The target was a thioredoxin-like [2Fe-2S] ferredoxin from Eubacteriales.

Target sequence: MIVTICIGSSCHLKGSREIVHTLESLIKEYKVEEQVQLTGSFCMGECVKGVCVKVDDKSYSLNPSNTKEFFMQEVLGGLEDECH

Starting antibody Fv, numbered sequentially along each chain: VH: QVQLQQSDAELVKPGASVKISCKASGYFGPNTKMHWAKQKPEQGLEWIGYINPYDGKTKYNEKFKGKATLTADKSSSTAYMQLNSLTSEDSAVYFCKRSPFEHWGQGTTLTVSS VL: DIQMTQSPASLSVSVGETVTITCRASENVSIFLAWYQQKQGKSPQLLVYATSNLADGVPSRFSGSGSGTQYSLKINSLQSEDFGSYYCQHSYSAPSTFGGGTRLEIK

All structures and binding effects described here were inferred by computation, and none was measured.

The first candidate, light Y92V in CDR-L3, was predicted to destabilize the complex. The tyrosine had rested against target C83 while its backbone hydrogen-bonded to the backbone of target D81, E82 and C83. Valine still touched C83 but paired only with D81, and heavy Y50 switched its hydrogen bond from target E82 to D81. The ring may have helped keep the two backbones aligned.

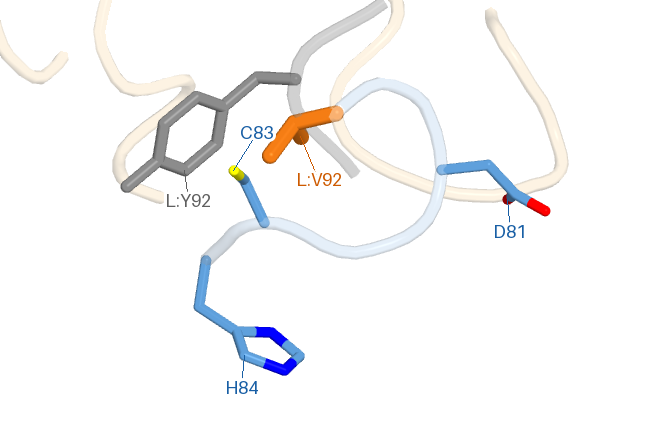
Light Y92V beside target D81, C83 and H84, with the old side chain gray, the new one orange and target residues blue. Only one of the repeated predictions is pictured each time, with dashes for its possible hydrogen bonds; the text goes by what most predictions agree on, which may be fewer bonds.

Light Y92D was also predicted to destabilize the complex. Aspartate gave up both the backbone pairing and the packing against target C83. This loop of the target carried E80, D81 and E82 in a row, so charge repulsion probably added to the cost of removing the ring.

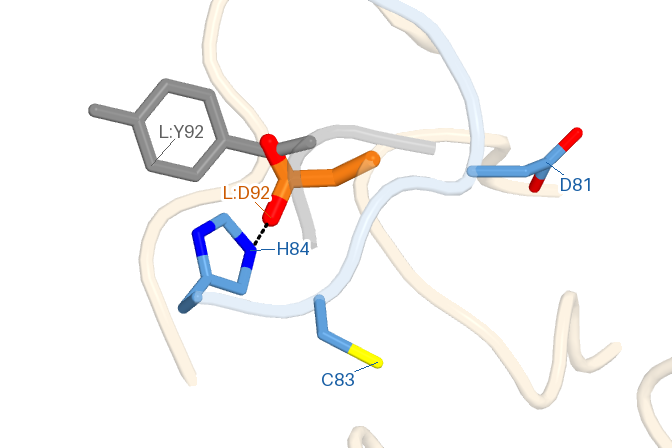
Light Y92D with target D81, C83 and H84.

One position along, light S93N left predicted stability about the same. Serine had only grazed target D81 and C83, and asparagine merely brought E82 within similarly marginal reach. The longer amide found no steady hydrogen-bonding partner on the target, and the starting design remained the running best.

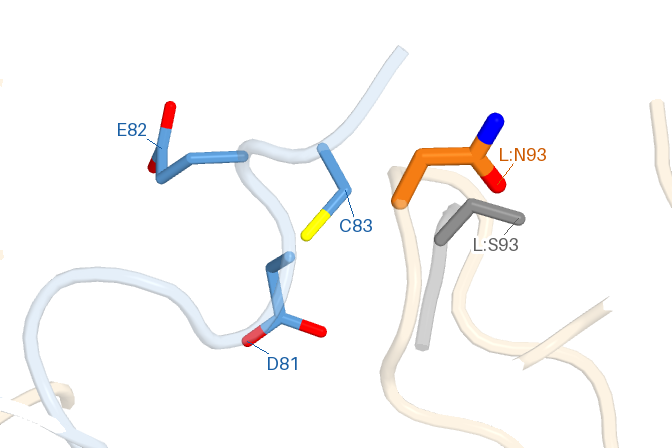
Light S93N near target D81, E82 and C83.

Light I31V, in CDR-L1, made no appreciable difference to predicted stability and was not kept. Isoleucine had leaned on target Y30 and L76, both in helices, whereas valine, a carbon shorter, scarcely reached Y30. That packing seemed to contribute little.

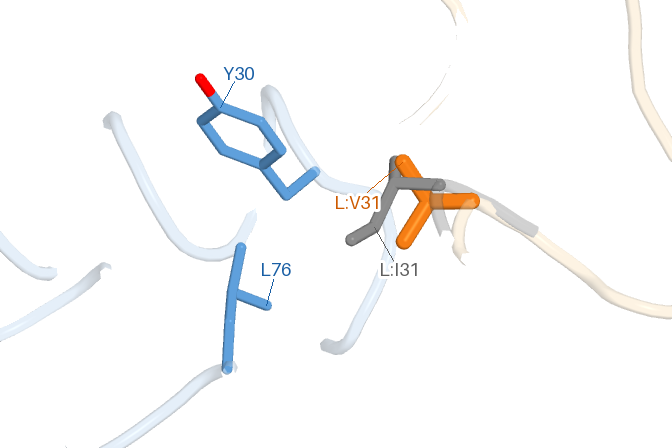
Light I31V with target Y30 and L76.

For light Y92R, the prediction was a destabilized complex. A positive charge might have suited the acidic loop, but arginine formed no salt bridge. Like valine, it touched target C83 and retained backbone pairing only with D81, while heavy K57 lost its salt bridge to target E82. Shape appeared to matter more here than complementary charge.

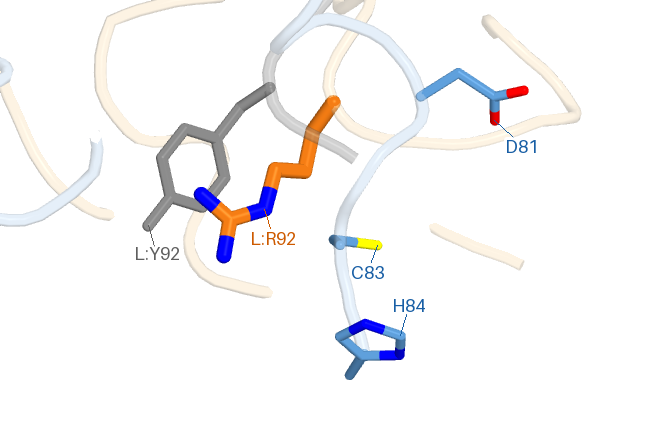
Light Y92R alongside target D81, C83 and H84.

Heavy S99H, in CDR-H3, was predicted to destabilize the complex severely. Serine had hardly met target E80, while histidine pressed against it and formed a hydrogen bond. Elsewhere, however, heavy P30 lost its packing with target K58, heavy N31 its packing with target G78, and heavy K33 its bond to the target E80 backbone. Making room for the ring probably displaced CDR-H1, at a cost the new contacts did not repay.

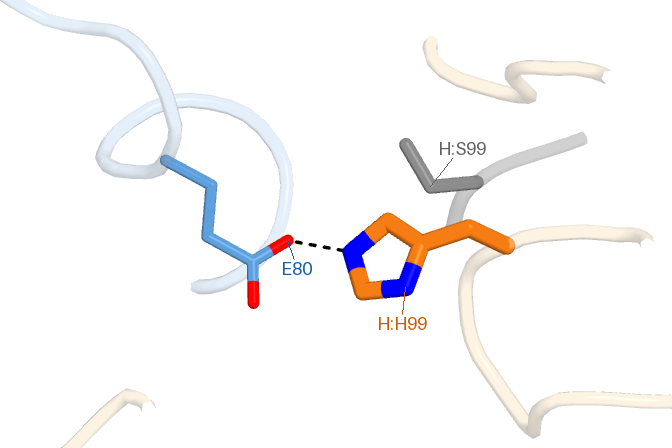
Heavy S99H next to target E80.

Heavy N52I, in CDR-H2, was predicted to stabilize the complex and became the running best. Neither side chain made a lasting contact with the target. Across the interface, light Y92 gained a hydrogen bond to the backbone of target H84 and lost its backbone pairing with D81. These contacts did not explain the improvement, though an indirect effect on loop shape was possible.

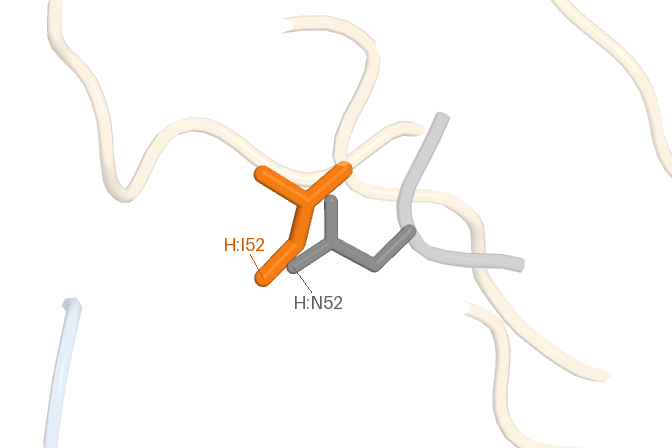
Heavy N52I, with no target residue near enough to be drawn.

Added to that design, light S30R/S96R was predicted to destabilize the complex. Light position 30 stayed at the fringe, near target K31. Light R96 replaced serine's hydrogen bond to target D81 with salt bridges to E80 and D81, but heavy P30 and N31 lost contacts with target K58, Y60 and E74. The added bulk may have shifted the binder, although neither arginine was tested alone.

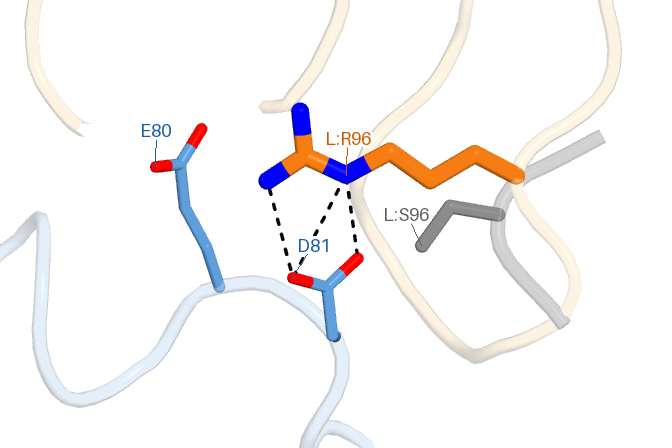
Light S96R with target E80 and D81.

Light F32N was predicted to destabilize the complex greatly. This CDR-L1 phenylalanine had lain against target L79, E80 and C83, offering a broad nonpolar face that a small amide could not supply. The mutant could not be placed reliably on the target, so its contacts were unknown, but the result suggested that the ring was an anchor.

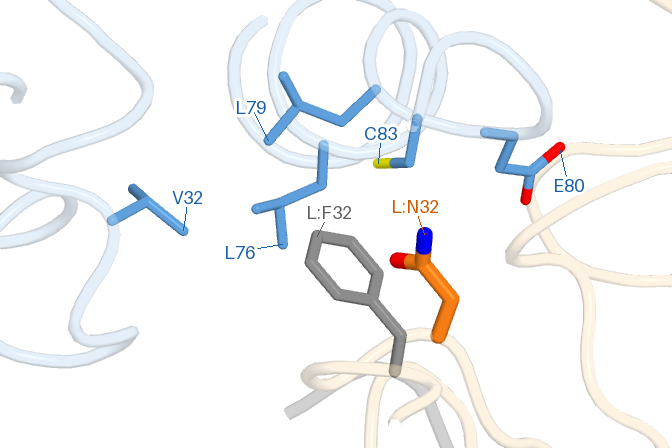
Light F32N amid target V32, L76, L79, E80 and C83.

Heavy Y50F/S99G was predicted to stabilize the complex and joined heavy N52I in the running best. Without its hydroxyl, heavy F50 traded a hydrogen bond to target E82 for packing against it, and stayed against D81. Heavy G99, like serine, only skimmed target E80. Heavy N31 and T32 gained hydrogen bonds to target Y60 and E74, respectively, and heavy E102 no longer sat near the like charge of target E80, though some packing was lost elsewhere. Glycine may have let CDR-H3 relax, but the credit could not be assigned to either mutation.

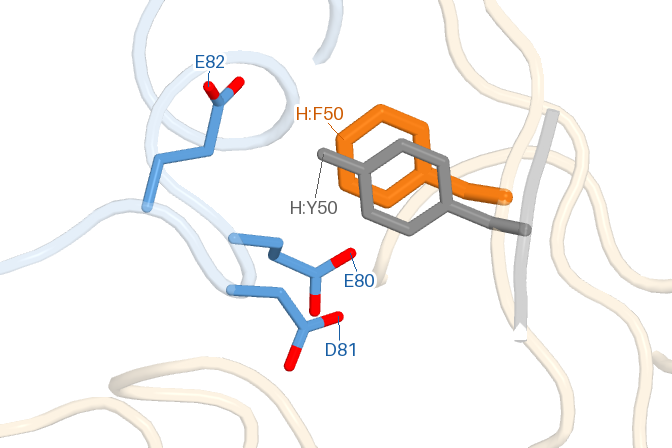
Heavy Y50F beside target E80, D81 and E82.

Against this running best, light Y92N/S96I was predicted to be strongly destabilizing. Asparagine lost the tyrosine's packing with target C83 and H84, and its backbone paired with D81 instead of E82 and C83. Isoleucine, lacking a hydroxyl, kept none of the serine's bonds to target D81. Heavy F28 meanwhile settled against target L62, N66 and E69, suggesting that the binder had shifted as CDR-L3 loosened.

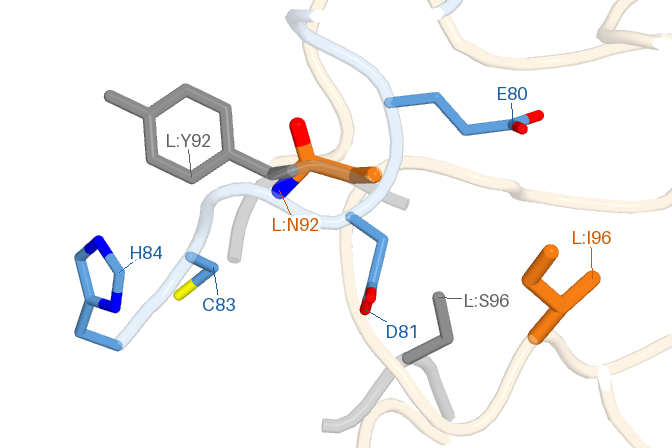
Light Y92N/S96I with target E80, D81, C83 and H84.

Heavy P30F, in CDR-H1, was predicted to destabilize the complex. Phenylalanine still lay against K58 and Y60 on the target strand, but its backbone hydrogen bond moved from K58 to E74. Its neighbours heavy N31 and T32 lost their backbone bonds to target Y60 and E74. Proline's rigidity had probably held the loop in a shape suited to those bonds.

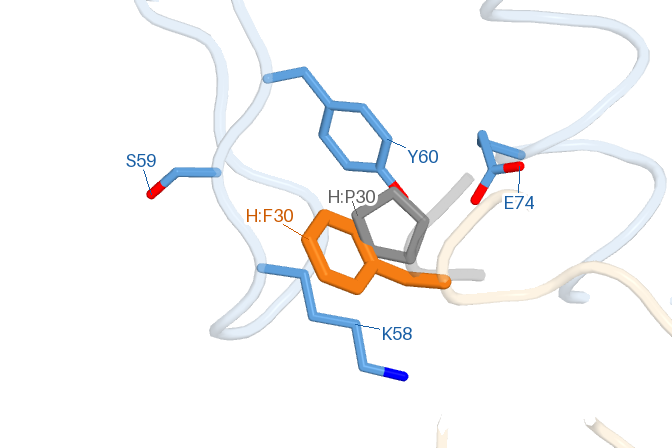
Heavy P30F near target K58, S59, Y60 and E74.

Combining heavy F101A/light Y49G was predicted to destabilize the complex as well. Both rings, one from CDR-H3 and one from the light framework, had contacted target M72, whose sulfur-containing side chain was a natural partner for aromatics. Alanine barely reached it and glycine made no lasting contact, while heavy H35 lost its hydrogen bond to target E80. Uncovering the methionine was a likely cost, though each ring's share was unresolved.

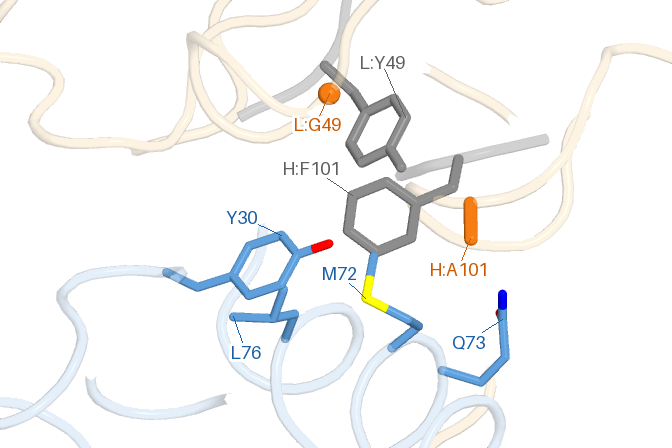
Heavy F101A/light Y49G with target Y30, M72, Q73 and L76.

Light I31V, tried on the newer background, was again predicted to be roughly neutral and was not carried forward. Packing against target Y30 and V32 dwindled to a glancing touch, and light S96 lost its backbone bond to target D81. The position thus tolerated this small trim in both settings.

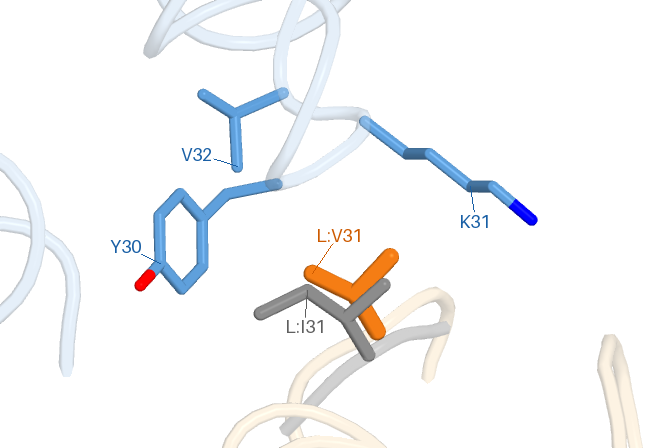
Light I31V beside target Y30, K31 and V32.

With heavy F50L/light A94E, the complex was predicted to be destabilized. Leucine kept the contact with target D81 but no longer covered E82. Light A94 had paired backbone to backbone with target D81; glutamate lost that bond and brought a negative charge toward the acidic loop. Either change could have been responsible.

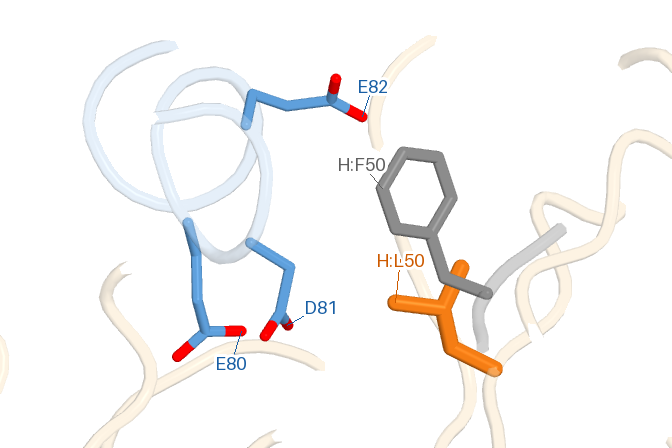
Heavy F50L with target E80, D81 and E82.

A large destabilization was predicted for heavy T32Y/light S91W. Heavy T32 had hydrogen-bonded to target E74 through both backbone and side chain, while light S91 had bonded to target E80 and the D81 backbone. No trustworthy bound arrangement emerged for the mutant. Large rings plausibly crowded one or both of these close polar contacts, but their effects could not be separated.

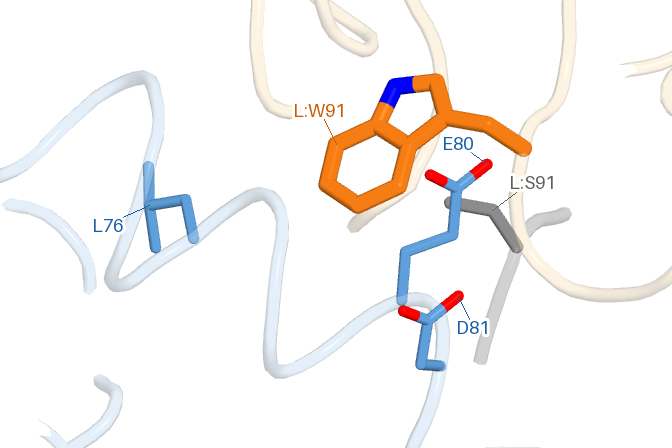
Light S91W near target L76, E80 and D81.

Heavy P100L, in CDR-H3, was predicted to stabilize the complex and was kept. Proline had touched target G77 and E80. Leucine retained E80, reached the hydrophobic M72 and L76, and made a backbone hydrogen bond to target Q73. Light I31 also regained contact with target L76, and light N53 its bond to target Y30. Leucine probably covered the nonpolar face of the helix better, and it supplied a backbone NH that proline lacked.

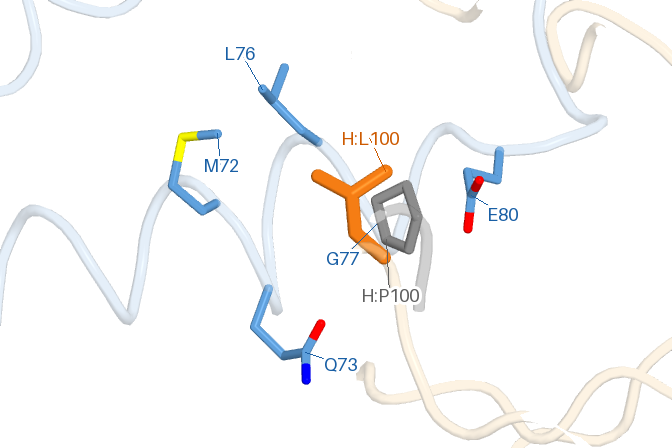
Heavy P100L with target M72, Q73, L76, G77 and E80.

The best design overall carried heavy Y50F/N52I/S99G/P100L with an unchanged light chain. It was predicted to form a far more stable complex than the starting design, and its interface was modelled with confidence.

Final sequence: VH: QVQLQQSDAELVKPGASVKISCKASGYFGPNTKMHWAKQKPEQGLEWIGFIIPYDGKTKYNEKFKGKATLTADKSSSTAYMQLNSLTSEDSAVYFCKRGLFEHWGQGTTLTVSS VL: DIQMTQSPASLSVSVGETVTITCRASENVSIFLAWYQQKQGKSPQLLVYATSNLADGVPSRFSGSGSGTQYSLKINSLQSEDFGSYYCQHSYSAPSTFGGGTRLEIK

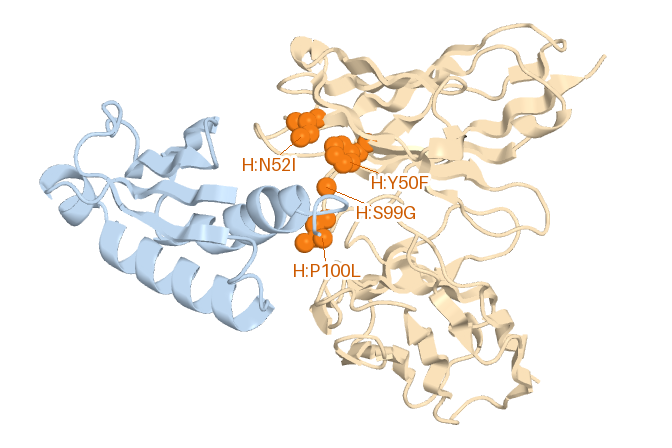
The whole final complex, with the target pale blue, the binder pale orange and side chains that differ from the start as orange spheres.

Taken together, the predictions favored a binder that held the target's acidic tail, E80 to H84, with aromatic rings and closely fitted hydrogen bonds. That meant rings at light F32, light Y92 and heavy F50, and small residues at light S91, A94 and S96, with heavy K33, K57 and K59 countering the charge of target E82. On the helix bearing target M72 and L76, they favored hydrophobic cover from heavy L100, supported by heavy F101 and light Y49. Toward target K58, Y60 and E74, they favored a rigid heavy P30 followed by the polar N31 and T32. Heavy position 99 did best small, and isoleucine was preferred at heavy 52 for reasons that remained unclear. Single mutations supported the preferences at light 32 and 92 and at heavy 30, 52, 99 and 100; the others rested on paired mutations or modelled contacts.

The predictions disfavored removing the interface rings, placing acidic residues beside the tail, and enlarging the small residues nearest target E80 and D81, even when the larger side chain offered a new hydrogen bond or salt bridge.